# Fitting a nanobody to the helical face of a Rhodobacterales toxin

The site on this toxin from Rhodobacterales poses a problem of mixed chemistry. Its helices present tryptophan, phenylalanine, methionine and isoleucine side chains right beside glutamates, an arginine and a histidine. A binder has to cover the greasy surfaces without stripping water from charges that it cannot pair. The structures and outcomes described here are all computed predictions, and none comes from a binding experiment.

The target sequence, possibly a single domain of the toxin: MKDLRLSDRAQSDMAEIWTYSFETFGAVQAERYIRDIHSVFIALCTGSARWHPADDLRQGYRRARVGSHFVFFVETGDAVEVVRVLHQRMDAGRWV

The starting nanobody: EVQLVESGGGLVQAGGSLRLSCVASGITSSIFNIAWYRQPPGNERDWVATIIGGNIKYADSVKGRFTVSRDNAKNTLYLQMNSLEPEDTATYYCWDLFSKIWGQGTLVTVSS

Backbone model:
């Protein structure tokens, strides 16, 4: 299993997703949704998650969907580095 | 594997203060995603507070009295409990949101 690393921006993205989900749906739903996103991170590290190339944004970038968000990441020989977690309606080129 | 160990529980008089610790091991380099829950005697576990990536949210019943802080170098989460009330009597647990691992709990008893 590869190491999981989150950029500072990805960590902030997770916190903002938590805050919105908590304020909108309460703690239980927010915990579930954050856990769903993290499960995709783990699946990327084990090689079991589906992903698509995102080279149009940056060379070597990939993306994976979870709920209403995309996980943008790069993969090295020993790690998966999550760059951003953005809502599917956001313009990835503007925010990545 | 994630393991969580709570400590700092004890007996305290109403109006007093207590600081709990949650020492985490097996944490990756990802963000610190820990929640505090409490279970009053004979009741279900209640959410107290959650920290994710520097954002902290509190249950209304503890807002203004409890403060969460962390020491990333020690992988430790703290719960500072001030102005304690008998209703705060419970076993306090920390919970890792990602692994679904609970700690074993630390008992807090607030006497009137």
């Amino acid at each position: 299993m590869k190491d999981l690393r989150l950029s500072d921006r990805a960590q902030s993205d997770m916190a903002e997703i938590w805050t919105y989900s908590f304020e909108t749906f309460g703690a239980v739903q927010a915990e579930r949704y954050i856990r769903d996103i993290h499960s995709v991170f783990i699946a990327l590290c084990t090689g079991s998650a589906r992903w698509h190339p995102a080279d149009d944004l940056r060379q070597g970038y990939r993306r994976a969907r979870v709920g209403s968000h995309f996980v943008f990441f790069v993969e090295t020989g020993d790690a998966v580095e999550v760059v951003r977690v953005l809502h599917q309606r956001m313009d990835a080129g503007r925010w990545v | 594997e994630v393991q969580l160990v709570e400590s700092g529980g004890g007996l305290v008089q109403a109006g007093g203060s207590l600081r709990l610790s949650c020492v985490a091991s097996g944490i990756t380099s990802s963000i610190f995603n820990i929640a505090w829950y409490r279970q009053p005697p004979g009741n279900e576990r209640d959410w107290v507070a959650t920290i994710i990536g520097g954002n902290i949210k509190y249950a209304d019943s503890v807002k203004g009295r409890f403060t969460v802080s962390r020491d990333n170098a020690k992988n430790t989460l703290y719960l500072q409990m001030n102005s304690l009330e008998p209703e705060d009597t419970a076993t306090y647990y920390c919970w890792d949101l990602f692994s679904k691992i609970w700690g074993q709990g630390t008992l807090v008893t607030v006497s009137s």

Residues are numbered sequentially along each chain, not by an antibody scheme. At the start, the binder's CDR2 loop lies against the target's Ala15, Trp18, Thr19, Phe22 and Ile34, and its Lys57 forms a salt bridge with the target's Glu23. CDR3 covers the target's Glu31, Ile34, Arg35 and His38, while CDR1 reaches Gln11. From the binder's framework, Tyr37 hydrogen-bonds to the target's Glu31, and Trp47 rests on Phe22 and Ala27.

Each mutant makes one substitution in the running best and is compared with it. Only improvements are carried forward.

## Asn33→Ala

Asn33→Ala, in CDR1, is expected to help, and the mutant becomes the running best. Neither side chain holds a steady contact with the target, and the binder's Ile31 actually loses its contact with the target's Gln11. The contacts therefore do not explain the gain. Removing the amide may let the loop settle differently, but that is conjecture.

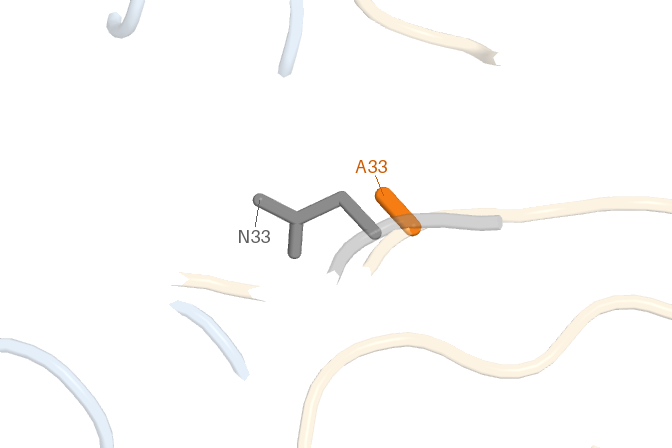
Asn33→Ala, with the old side chain in gray and the new one in orange; target residues, blue in the close-ups, are too distant to appear here. Only one of the repeated predictions is pictured each time, with dashes for its possible hydrogen bonds; the text follows the consensus of the predictions, so the two can differ.

## Phe98→Arg

Phe98→Arg, in CDR3, is expected to hurt badly. The phenyl ring lies against the target's Ile34 and His38, whereas the arginine mutant cannot be placed on the target with confidence. A plausible reading is that the substitution gives up a nonpolar surface and brings positive charge close to the target's Arg35.

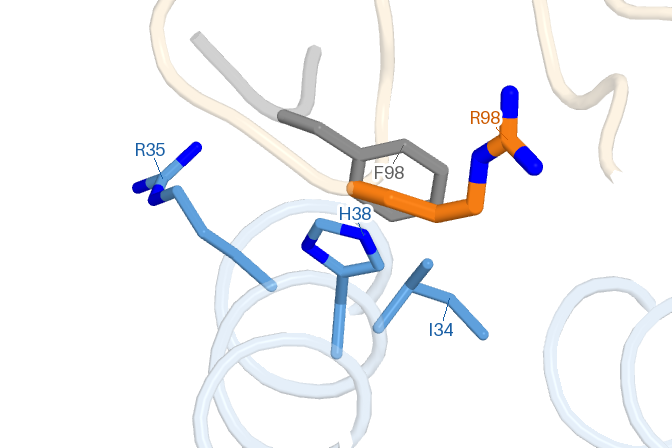
Phe98→Arg beside the target's Ile34, Arg35 and His38.

## Leu97→Ile

Next door in CDR3, Leu97→Ile is expected to help and is kept in the running best. Leucine touches the target's Glu31, Ile34 and Arg35. Isoleucine stays against Glu31, and its backbone now hydrogen-bonds to Arg35. Farther away, the binder's Asn55 gains a hydrogen bond to the backbone of the target's Ala15. The two side chains are isomers, so shape is the likely cause: branching at the β-carbon may hold the loop in a more suitable conformation.

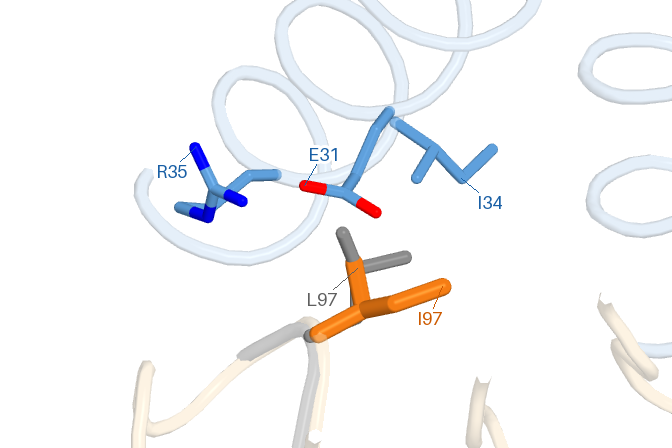
Leu97→Ile with the target's Glu31, Ile34 and Arg35.

## Ile97→Lys

With Ile97→Lys, the substitution is expected to hurt severely. Isoleucine's contact with the target's Glu31 and its backbone bond to Arg35 give way to a complex with no reliable predicted arrangement. Lysine might seem a natural partner for Glu31, but Arg35 is only a helical turn away. A flexible cation is probably a poor replacement for a compact hydrocarbon here.

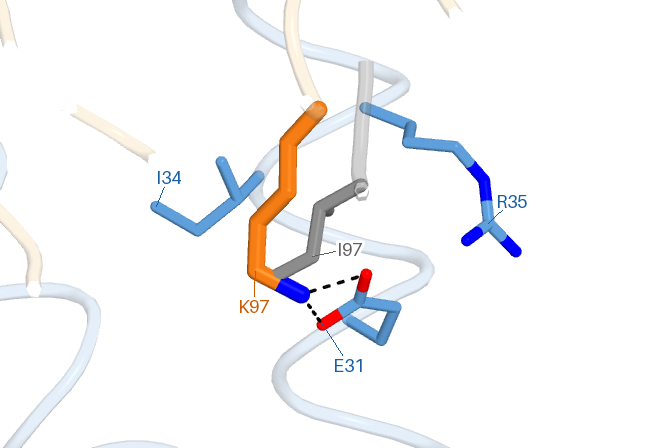
Ile97→Lys among the target's Glu31, Ile34 and Arg35.

## Ile31→Tyr

Ile31→Tyr, in CDR1, is expected to make little difference, so isoleucine stays. In the running best it touches the target's Leu6, Gln11 and Met14, and tyrosine reaches the same residues. The binder's Phe98 loses contact with the target's Arg35. Position 31 seems to have room for a ring without gaining from it.

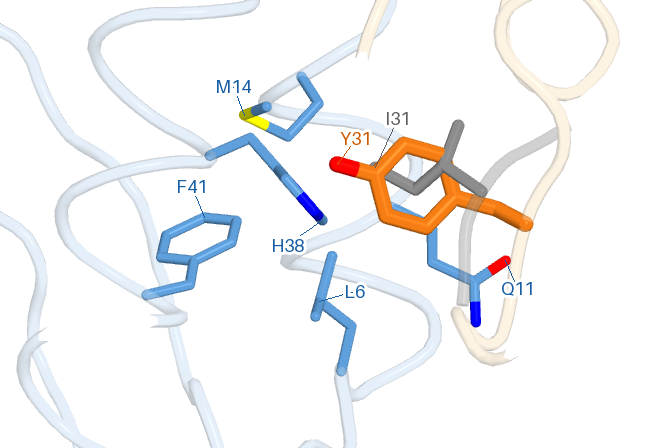
Ile31→Tyr near the target's Leu6, Gln11, Met14, His38 and Phe41.

## Trp95→Asn

Trp95→Asn, at the base of CDR3, is expected to hurt. Tryptophan both leans against the target's Glu31 and hydrogen-bonds to it, while asparagine only grazes Arg35. The binder's Lys57 and Ile97 pick up contacts with the target's Thr19 and Arg35, respectively, but Asn55 loses its bond to Ala15. Asparagine can donate hydrogen bonds too, yet it appears too short to stand in for the indole.

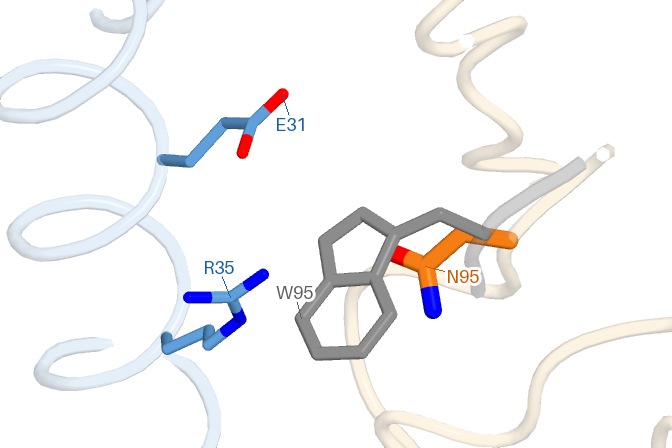
Trp95→Asn with the target's Glu31 and Arg35.

## Ser30→Ile

No real change is expected from Ser30→Ile in CDR1, and it is not kept. Serine already touches the target's Leu6, and isoleucine does the same. Setting a hydrophobic side chain beside leucine is reasonable chemistry, but this spot at the rim may be too exposed to reward it.

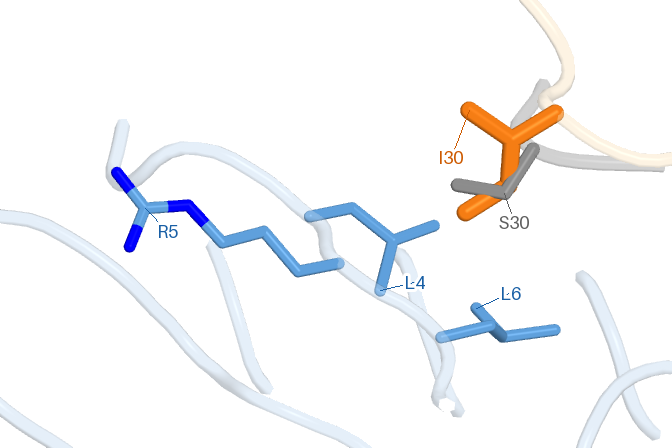
Ser30→Ile near the target's Leu4, Arg5 and Leu6.

## Ser30→Leu

Ser30→Leu is likewise expected to be about neutral, leaving serine in place. Leucine extends the contact from the target's Leu6 to Leu4 and Arg5. Together, the substitutions at position 30 suggest that touching more of the target's N-terminal strand adds little to predicted binding.

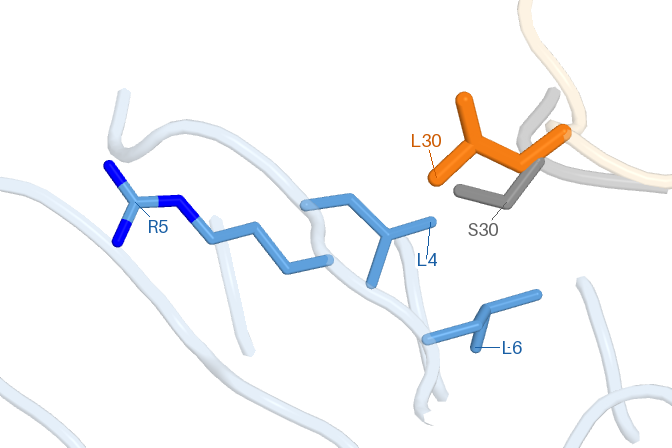
Ser30→Leu alongside the target's Leu4, Arg5 and Leu6.

## Thr50→Val

In CDR2, Thr50→Val is expected to hurt a great deal. Both side chains touch the target's Trp18, but the binder shifts its position. Its Ile52 leaves Trp18 for Met14, its Trp47 trades Ala27 for Trp18, its Ile31 reaches Leu4, and its Asn55 loses the bond to Ala15.

Valine is nearly threonine's shape, with a methyl in place of the hydroxyl. That hydroxyl may help organize the binder, although no hydrogen bond to the target accounts for its importance.

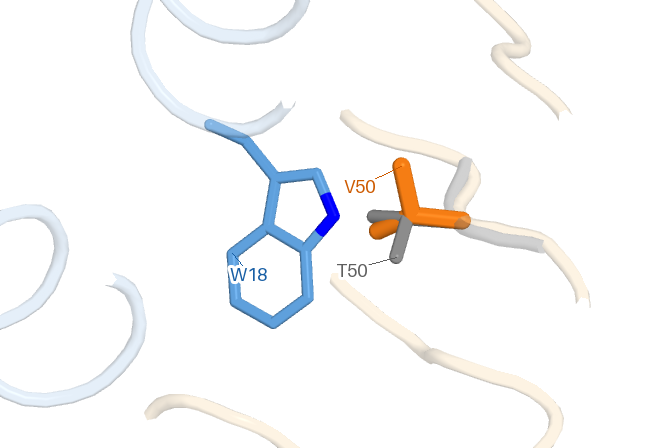
Thr50→Val beside the target's Trp18, with the old binder laid onto the new pose.

## Phe98→Tyr

Adding a hydroxyl through Phe98→Tyr is expected to hurt. In the running best, phenylalanine touches the target's Ile34, Arg35 and His38; tyrosine keeps Ile34 and His38 but not Arg35. The binder's Asn55 also loses its hold on the target's Ala15, while Ile31 gains Leu4. As with arginine, a longer and more polar side chain seems to suit this patch less well than a plain phenyl ring.

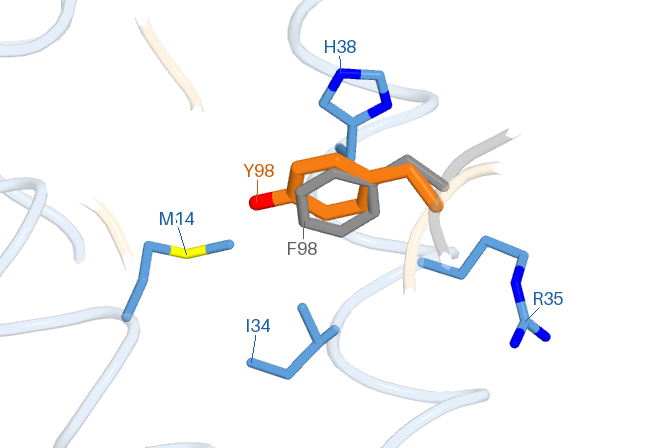
Phe98→Tyr with the target's Met14, Ile34, Arg35 and His38.

## Ile52→Arg

Ile52→Arg, in CDR2, is expected to hurt heavily. Isoleucine sits against the target's Trp18, and with arginine the prediction no longer settles on a trustworthy complex. Arginine can stack on tryptophan, but here it would probably have to bury a long, charged side chain in a confined, nonpolar space.

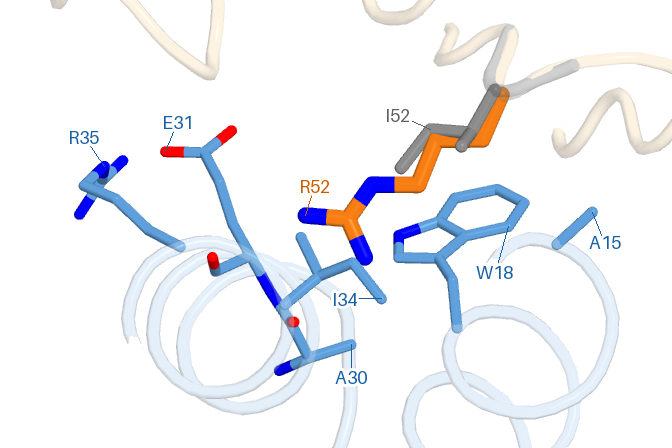
Ile52→Arg laid onto the earlier design's pose, near the target's Ala15, Trp18, Glu31, Ile34 and Arg35.

## Ser29→Gln

The CDR1 substitution Ser29→Gln is expected neither to help nor to hurt appreciably, and serine remains. Serine only brushes the target's His38, whereas the longer glutamine lies against it. Any benefit from that contact may be offset by the cost of restraining a flexible side chain.

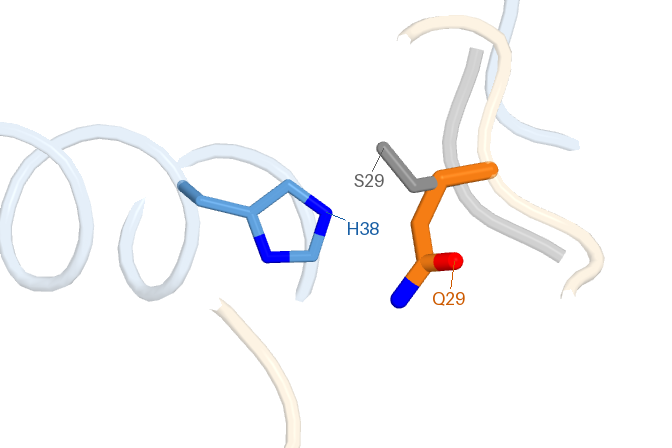
Ser29→Gln next to the target's His38.

## Phe98→Trp

Enlarging the ring with Phe98→Trp is expected to hurt. Tryptophan touches the target's Ile34, Arg35 and His38 just as phenylalanine does, so the differences lie elsewhere. Hydrogen bonds disappear from the binder's Asn55 to Ala15, from its Trp95 to Glu31, and from its Ile97 backbone to Arg35. The binder's Trp47 and Lys57 gain contacts with Trp18 and Thr19, respectively. The bulkier ring probably nudges the interface out of alignment, consistent with every larger replacement at position 98 faring worse.

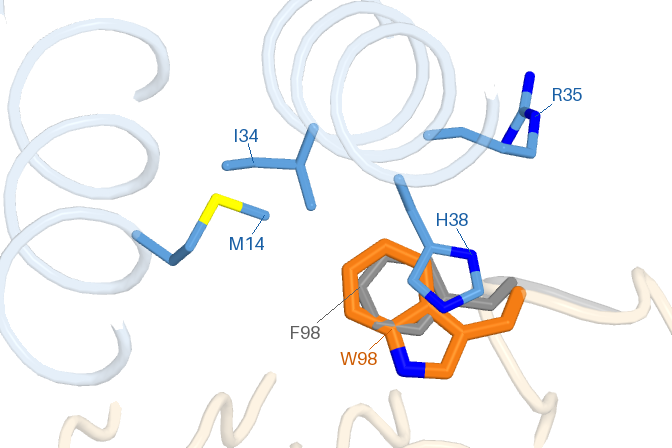
Phe98→Trp against the target's Met14, Ile34, Arg35 and His38.

## Ile97→Gln

Ile97→Gln is expected to hurt. Glutamine still touches the target's Glu31, but the backbone hydrogen bond to Arg35 is gone. A side chain can influence what its own backbone does, and glutamine, which like leucine and lysine lacks a β-branch, may steady the loop less well.

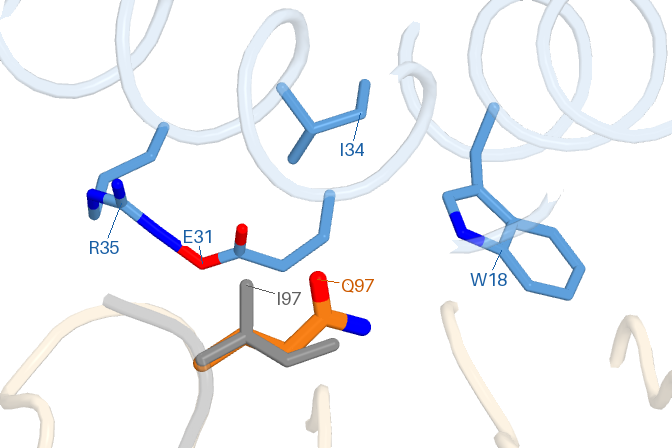
Ile97→Gln with the target's Trp18, Glu31, Ile34 and Arg35.

## Asn55→Phe

Asn55→Phe, in CDR2, is expected to leave binding roughly unchanged and is not carried forward. Asparagine touches the target's Ala15 and hydrogen-bonds to both the Ala15 backbone and Thr19. Phenylalanine keeps only the contact with Ala15, and its nonpolar surface may compensate for the lost bonds. Several poorer mutants also lose the Ala15 bond, but this result suggests that the loss signals a disturbed fit without being costly in itself.

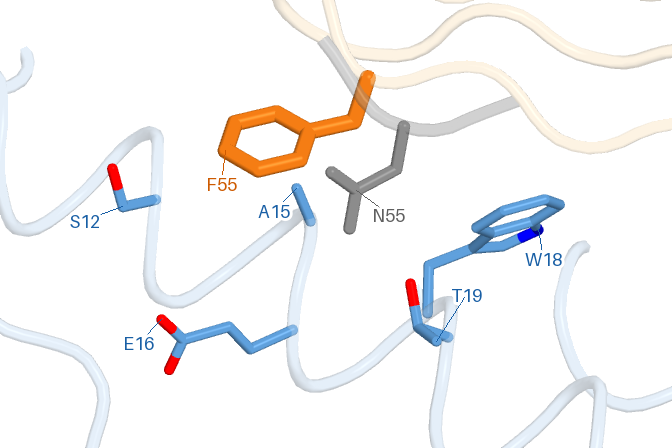
Asn55→Phe beside the target's Ser12, Ala15, Glu16, Trp18 and Thr19.

## Ile97→Tyr

For Ile97→Tyr, the expected effect is to hurt. Tyrosine preserves the contact with the target's Glu31 and the backbone bond to Arg35, and it both touches and hydrogen-bonds to Trp18. The neighboring Phe98, however, loses contact with Arg35. The contacts do not fully explain the outcome, though crowding is plausible. The backbone bond alone is evidently not enough, and isoleucine's compact shape seems to matter too.

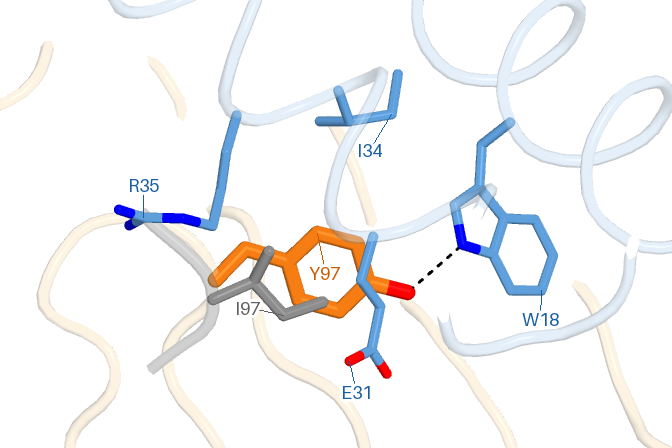
Ile97→Tyr among the target's Trp18, Glu31, Ile34 and Arg35.

## Ile52→Val

Ile52→Val is expected to help greatly, and the mutant becomes the running best. Isoleucine touches the target's Trp18, while the smaller valine touches both Trp18 and Ile34. The binder's Lys57 comes to rest against Glu23 and its Ile97 against Ile34, although Trp47 lets go of Ala27. Removing one carbon seems to let the surfaces close more snugly, which fits arginine's poor showing in the same space.

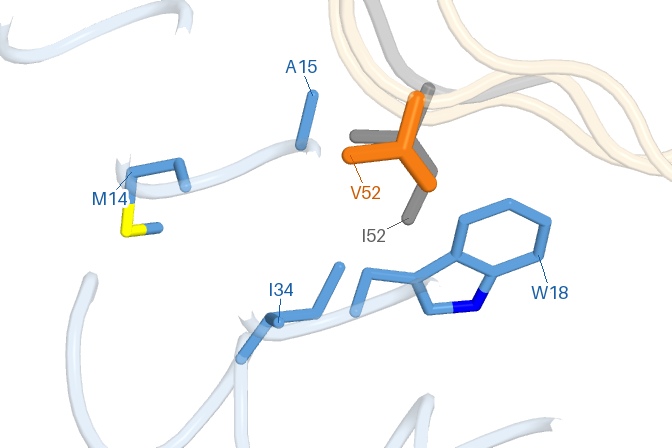
Ile52→Val with the target's Met14, Ala15, Trp18 and Ile34.

## Ile56→Val

The same trim at another CDR2 position, Ile56→Val, is expected to have little effect, so isoleucine is retained. Either side chain only skims the target's Trp18. With so little contact, there is presumably no crowding to relieve.

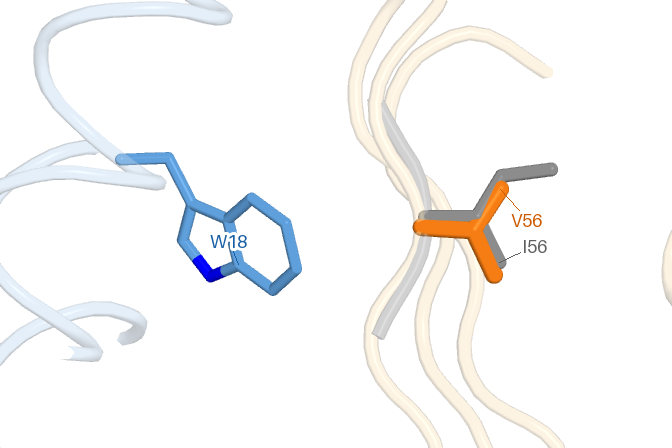
Ile56→Val near the target's Trp18.

## The resulting design

The best design overall carries Asn33→Ala, Leu97→Ile and Ile52→Val. It is predicted to bind far better than the starting nanobody, and its interface is modelled with confidence.

Its sequence: EVQLVESGGGLVQAGGSLRLSCVASGITSSIFAIAWYRQPPGNERDWVATIVGGNIKYADSVKGRFTVSRDNAKNTLYLQMNSLEPEDTATYYCWDIFSKIWGQGTLVTVSS

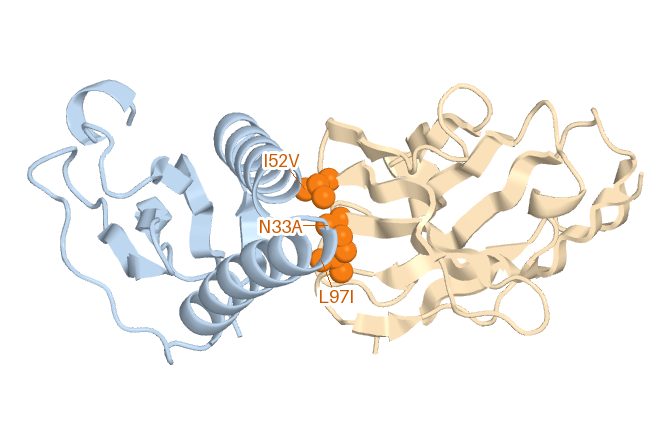
The whole final complex, with the target in pale blue, the binder in pale orange and the side chains that differ from the start as orange spheres.

## What this target wants from a binder

The predictions favor a close, nonpolar fit around the target's Trp18 and Ile34. The binder's position 52 does best with a small valine touching both. Position 97 favors the compact, β-branched isoleucine, lying on Glu31 and Ile34 with its backbone bonded to Arg35. Position 98 favors phenylalanine, which spans Met14, Ile34, Arg35 and His38. Threonine at 50 and tryptophan at 95 are worth preserving, although Trp95 is not among the final design's main contacts. Alanine is preferred to asparagine at 33 for reasons that remain unclear.

Around this core, the binder's Tyr37 hydrogen-bonds to the target's Glu31, Lys57 pairs with Glu23, Trp47 covers Phe22, and Phe32 meets Gln11 and Met14. The binder's Lys100 remains near the like-charged Arg35. None of these positions is varied, so their preferences are untested. Positions 29, 30, 31, 55 and 56 tolerate the substitutions tried, without predicted gain.

The predictions argue most strongly against positive charge at 52, 97 or 98 and against losing the hydroxyl at 50. They also disfavor larger rings at 98 and glutamine or tyrosine at 97. On this surface, they reward side chains of well-matched size and shape more than additional contacts.